Reshaping a nanobody against a RelE/ParE family toxin

The surface we are looking at runs across several strands, their neighboring loops and a little helix, mixing hydrophobic side chains with charged ones. It belongs to a RelE/ParE family toxin from a type II toxin-antitoxin system of an unclassified Nitrosomonas, and the binder covering it was a nanobody of 119 residues. Every structure here was modeled, and every verdict on binding is a prediction drawn from those models, not a measurement.

The target, possibly one domain of the protein: MKIRILANGKFKVSAIADEDGECPVYNDLKGNLSSQYERYGNNLLDKIDRISDGGFDSFSSKLVHEICKKPKLYEFIQGKLRLIFFHGKGEMIAVCTEIIIKKTQKADPSAVRRAKDAYKAYWLSVDNGSLNVIEEV

The starting nanobody: EVQLVESGGGLVQPGGSLRLSCAASGFIFKMYDMSWVRQAPGKGLEWVSYISSDGDTTNYADSVKGRFTISRDNSKNTLYLQMNSLRAEDTASYYCARRSLTSSAFDVWGQGTLVTVSS

Modelled complex:
């Protein structure tokens, strides 16, 4: 499995990359969101930097929800955007799987299923030493 | 401001019970695994109990297993330790500790509450 570093302060924040090294979360934050969501994406990028600098201590509990108990999966809320993540190994405070544009209050079961698969793949890669970390700027 | 504040300590007879509370503020309590750690007078720190962020997993030191129960209420941002069948060797300052999200280390501590078990 490949992951891309999004922020590298006191803690690391990364996102899942495909076999070609393409990172949907990174692409969304860098402009793949439609213009109506661009401000939410910019604010989310700033908050990812804050998470990397100080973890979750400066945020309201309303911004973080647990979306699955086993494995522990979370969403970070920024307006209409939901950043799906789990805690990684060591200094990797968050491994992000995707950004969801939430148009209803209902959780997206497909996003949860994809995040569960990513969680399994991440820890398998950590355990067998095959995790590929892309630290490119 | 990140804070943990313990309460509920005091003087109790052997065989008695106490319930400790730890009030959390300034952080997202429901995201963190929590522990109780104690320090007997003139001794080092001894880990007592652990509870996962959702409350589903608990662990205890052998010295307290079967007598102490850790719990949490995430809606009240509060950690608890129910202590039953207290013994003189349970006399200590009891600390509430927050586990780091990235390691097994503790990154926030309370100031402690004193429990004295004496005949």

Numbering is sequential along each chain and follows no antibody scheme. At the start, the binder's I28 and M31 in CDR1 lay against target V64, while L101 and T102 in CDR3 covered a patch around target I93. Target D57 received a hydrogen bond from binder Y32 and a salt bridge from binder R98, and target K72 was held by binder D33 and S53. This was our first working design, meaning the best so far, on which the next variant was built and against which it was judged.

1. The Y32I and S53P variant probably bound the target far worse, going by the prediction. Binder Y32 had hydrogen-bonded to target D57, and S53, in CDR2, to target K72. Neither isoleucine nor proline has a hydroxyl to offer, and proline also constrains the backbone. The variant could not be placed reliably on the target, so either change may have been responsible.

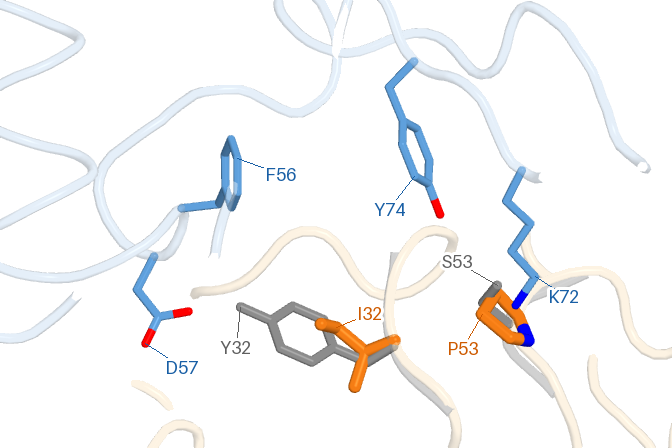
Y32I and S53P overlaid on the earlier pose near target F56, D57, K72 and Y74, with old side chains gray, new ones orange and target residues blue. These views use one predicted model apiece and draw its polar contacts as dashes; only those that persist from model to model count as bonds in the text.

2. The sequence containing S53M alone was predicted to bind much more loosely. Again no dependable bound arrangement emerged, but this time position 53 was isolated. Methionine is longer than serine and a poor substitute in a hydrogen bond to target K72, so we can infer a need for small size, a hydroxyl, or both.

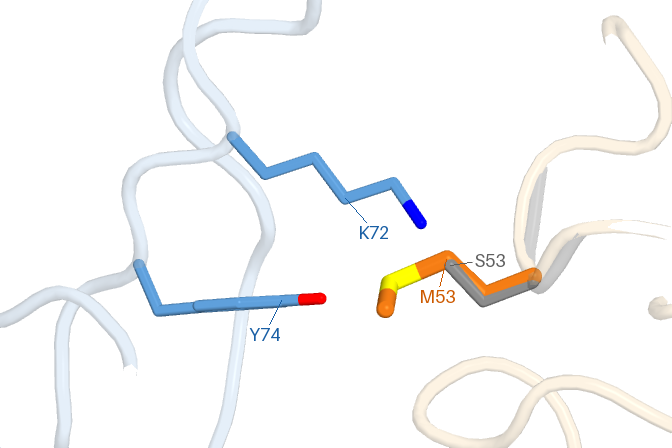
S53M overlaid on the earlier pose, beside target K72 and Y74.

3. Should F27Y and K30L be adopted, the modeling said, the target would be held more tightly. In CDR1, K30 had hydrogen-bonded to the backbone of target V64, whereas leucine rested against target Y74. Position 27 only grazed target D57 before, and D57 and S61 afterward. Elsewhere, binder I28 traded target F59 and S60 for F56, binder D54 met target K69, and binder D56 formed a salt bridge with target K70. A hydrophobic side chain on an aromatic ring is a plausible source of the gain, though neither change was tested alone. Both entered the working design.

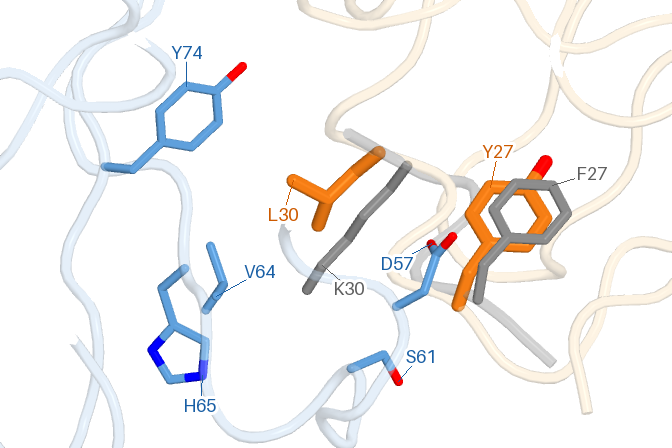
K30L and F27Y with target D57, S61, V64, H65 and Y74.

4. There was reason to expect that S53Y with T102I made binding far weaker. Binder S53 now only brushed target K72 and Y74, while T102 nestled among target F11, G90, E91 and I93. The variant had no trustworthy placement from which to read new contacts. Tyrosine may have been too bulky at 53, as methionine may have been, which leaves the effect of isoleucine at 102 unknown.

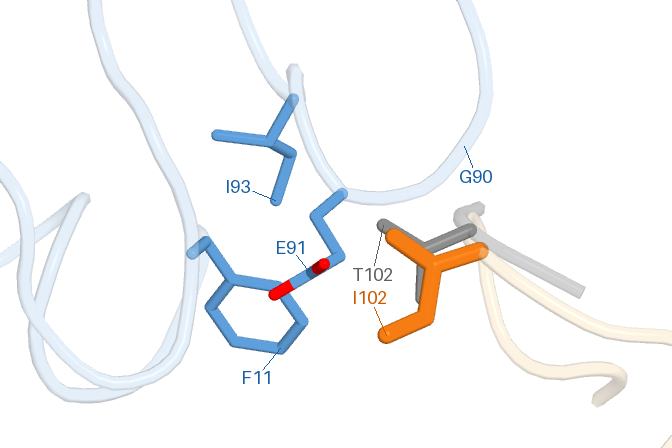
T102I among target F11, G90, E91 and I93.

5. The Y27E and D56E variant was one to drop, with far worse predicted binding. Binder Y27 had skimmed target D57 and S61, and binder D56 had been within salt-bridging reach of target K69 and K70. Where the glutamates would sit remained unresolved. The one at 27 might have been repelled by target D57, or the one at 56, despite keeping its charge, might have been too long to suit the lysines.

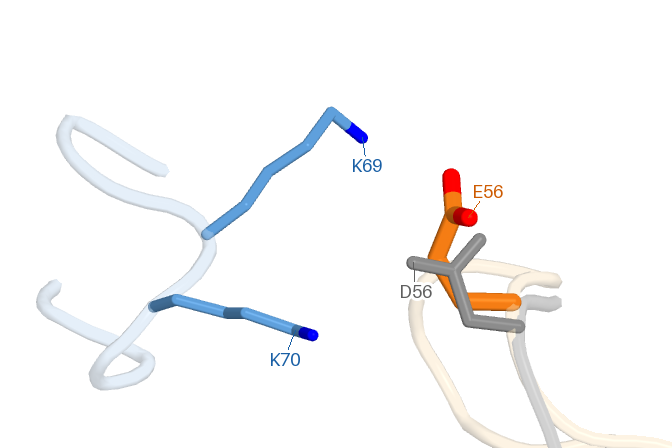
Binder change D56E beside target K69 and K70.

6. With S52N and D54N, the binder was predicted to grip the target better. Position 52 made no lasting contact as either residue. Binder D54 had leaned on target K69 and K72, forming a salt bridge with the latter, whereas N54 hydrogen-bonded to the backbone of K69. Meanwhile, binder D33 regained its salt bridge with target K72, and binder D56 lost its bridge to target K69. An amide can donate hydrogen bonds as well as accept them, which may have suited this loop. Both changes were carried forward, with the credit undivided.

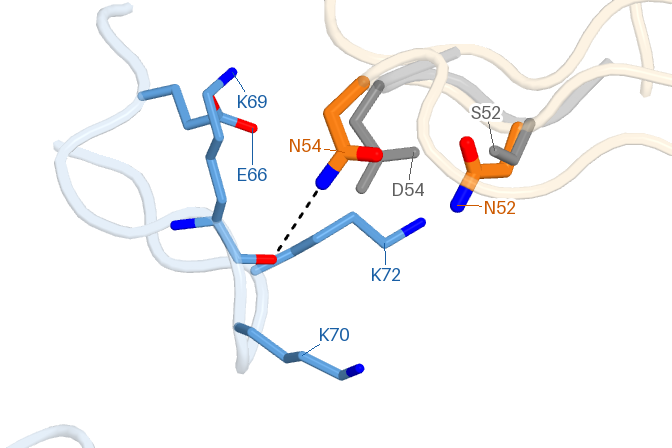
D54N and S52N near target E66, K69, K70 and K72.

7. The I28S and M31V variant probably bound far worse, as modeled. Binder I28 had covered target F56, S61 and V64, and M31 had reached target F56, V64 and F85. No convincing complex was found for the variant. Serine is small and polar, and valine is shorter than methionine, so the pair presumably left this largely hydrophobic patch poorly filled.

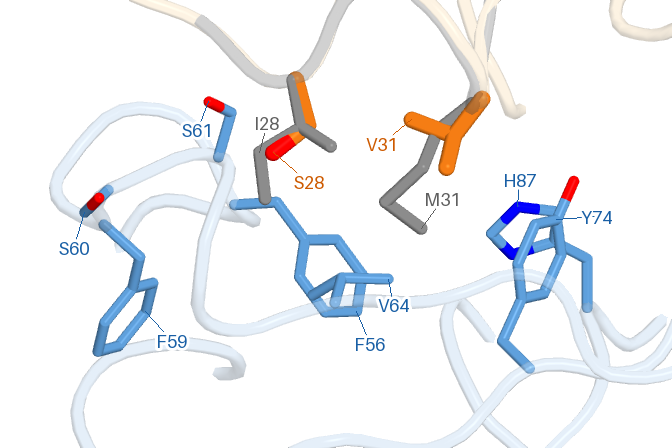
M31V and I28S overlaid on the earlier pose, with target residues including F56, S61, V64 and Y74.

8. The sequence containing T102N bound the target more loosely in the prediction. Asparagine stayed against target F11 and G90 but gave up threonine's contacts with E91 and I93. Threonine's branched shape and methyl group probably fitted this partly nonpolar spot better than an amide did, and it stayed in the working design.

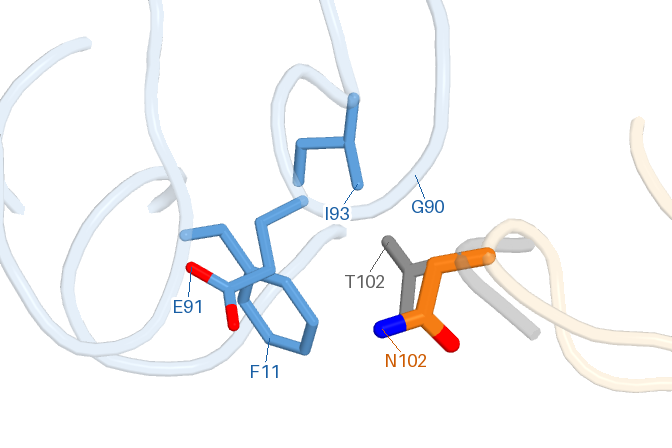
T102N with target F11, G90, E91 and I93.

9. Were L30I and L101M adopted, the target was expected to be held about equally tightly. Methionine at 101 touched target F56, H87 and I93, just as leucine had. At 30, packing against target Y74 gave way to a hydrogen bond from the binder's backbone to target K72. Binder I28, D33 and T102 also lost their respective contacts with target F56, K72 and I93. The contacts do not readily explain why these losses cost so little. Neither change was kept.

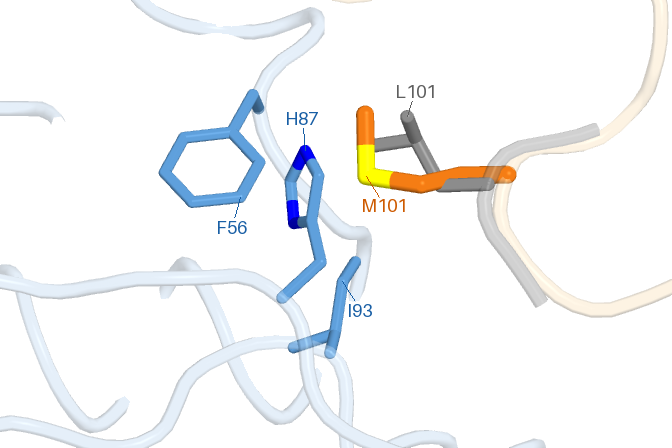
L101M beside target F56, H87 and I93.

10. There was reason to expect that L30F made binding stronger. Leucine had rested only on target Y74, while phenylalanine spread across V64, H65 and E66 as well. Its broad, flat ring apparently covered this strand surface well enough to outweigh binder I28 parting from target F56 and binder M31 from target V64. Here a single change earned the credit, and F30 joined the working design.

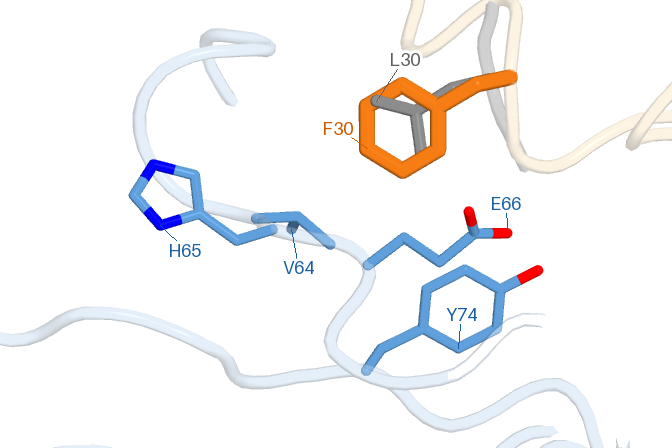
L30F with target V64, H65, E66 and Y74.

11. The M31L and N52S variant was a discard, computed to bind far worse. Binder M31 had lain against target F56, Y74 and F85, and leucine no longer reached F85. The restored serine at 52 just brushed target K72, where asparagine had made no steady contact. Methionine's longer, flexible chain may have fitted better among the rings, although N52 might also have mattered by shaping CDR2.

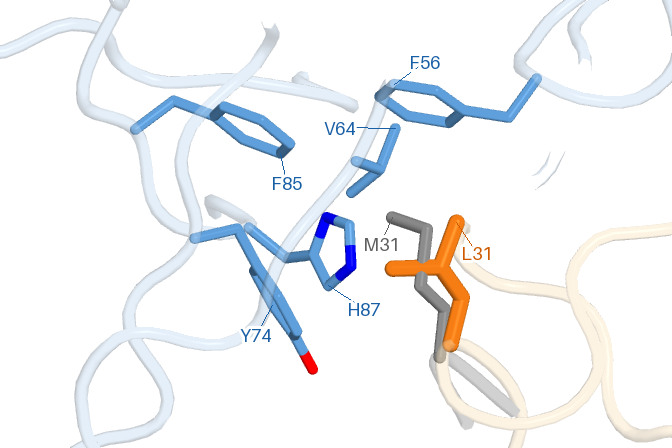
M31L among target F56, V64, Y74, F85 and H87.

12. With F30H and N54E, the binder's modeled grip on the target was far worse. Histidine made only glancing contact with target V64, E66 and Y74, where phenylalanine had packed. Glutamate at 54 exchanged the hydrogen bond to the target's K69 backbone for packing and a salt bridge with K72, and binder M31 recovered target V64. Those additions seemingly could not make up for a smaller, more polar ring, the lost backbone bond, or both.

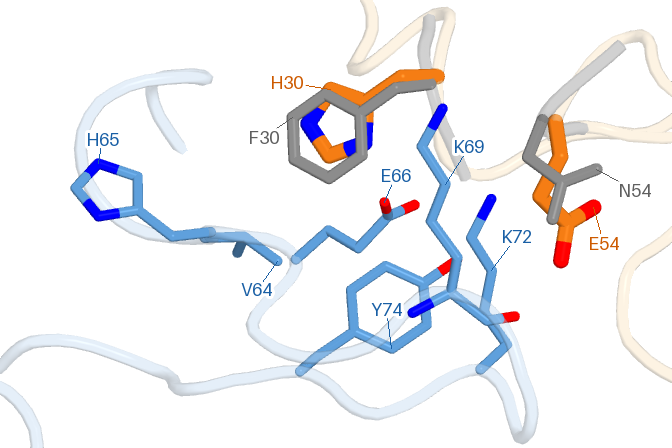
F30H and N54E with target V64, H65, E66, K69, K72 and Y74.

13. The G26F and F30Q variant was predicted to be, in all likelihood, a far worse binder. Position 26 stayed at the fringe of target D57, so the added ring found nothing new to cover. Glutamine at 30 merely skimmed target S61, V64 and Y74. Losing the packing of F30 could account for the result, though CDR1 may also have needed glycine's backbone freedom.

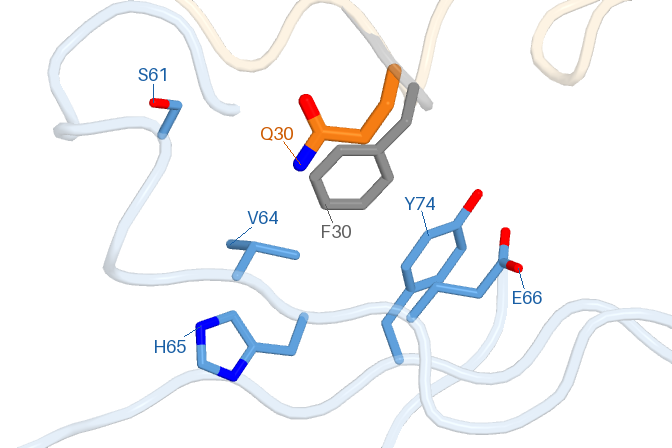
F30Q near target S61, V64, H65, E66 and Y74.

14. The sequence containing R98L and L101P was computed to bind far more loosely. Binder R98 had formed the salt bridge to target D57, and L101 had sat against target F56, H87 and I93. The variant settled into no credible position. Leucine cannot pair with a charge, and proline offers less reach and may distort CDR3, so either change could have done the damage.

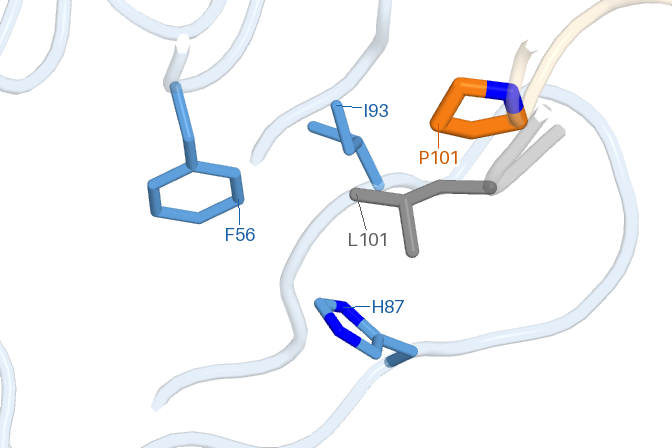
L101P overlaid on the earlier pose, beside target F56, H87 and I93.

15. Should F30Y be adopted, the prediction ran, the target would be held much more weakly. Tyrosine kept the contact with target Y74 and hydrogen-bonded to the backbone of V64, but no longer packed against V64, H65 or E66. The only chemical difference was a hydroxyl, and accommodating it may have shifted the ring off the surface that phenylalanine covered.

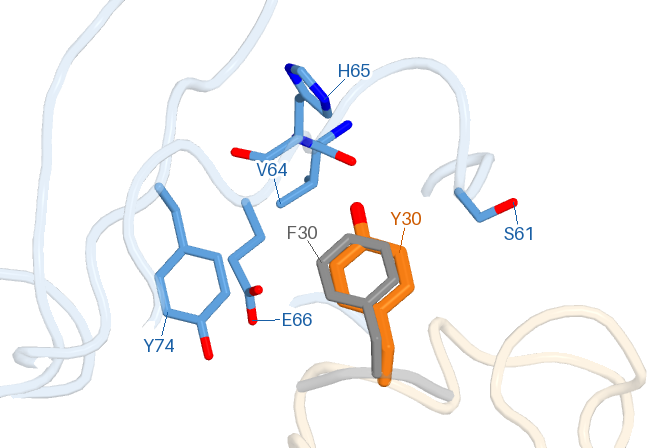
F30Y with target S61, V64, H65, E66 and Y74.

The best design overall was therefore variant 10, carrying F27Y, K30F, S52N and D54N relative to the start. It was predicted to bind far better than the starting nanobody, with moderate confidence in its modeled interface.

Its sequence: EVQLVESGGGLVQPGGSLRLSCAASGYIFFMYDMSWVRQAPGKGLEWVSYINSNGDTTNYADSVKGRFTISRDNSKNTLYLQMNSLRAEDTASYYCARRSLTSSAFDVWGQGTLVTVSS

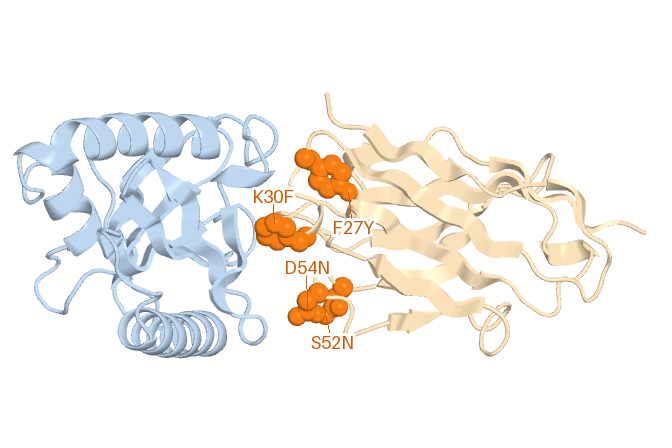
The whole final complex, with the target pale blue, the binder pale orange and side chains that differ from the start as orange spheres.

So what did this target want from a binder? The predictions favored hydrophobic cover from CDR1, most clearly phenylalanine at 30 across target V64, H65, E66 and Y74. Beside it sat isoleucine at 28 on target S61 and V64, and methionine at 31 among target F56, Y74 and F85. In CDR3, they favored leucine, or perhaps methionine, at 101 against target F56, H87 and I93, and threonine at 102 against target F11, G90, E91 and I93.

Around that packing, the favored design kept specific polar partners: binder Y32 and R98 for target D57, a small serine at 53 for target K72, asparagine at 54 for the target's K69 backbone, and aspartate at 56 for target K70. Single changes argued against tyrosine at 30, methionine at 53 and asparagine at 102. Paired changes argued, less conclusively, against other polar residues at 30, proline or tyrosine at 53, shorter side chains at 28 and 31, and removing the partners of target D57. Where a variant gained a hydrogen bond or salt bridge but lost the packing of binder F30, the predictions favored keeping the packing.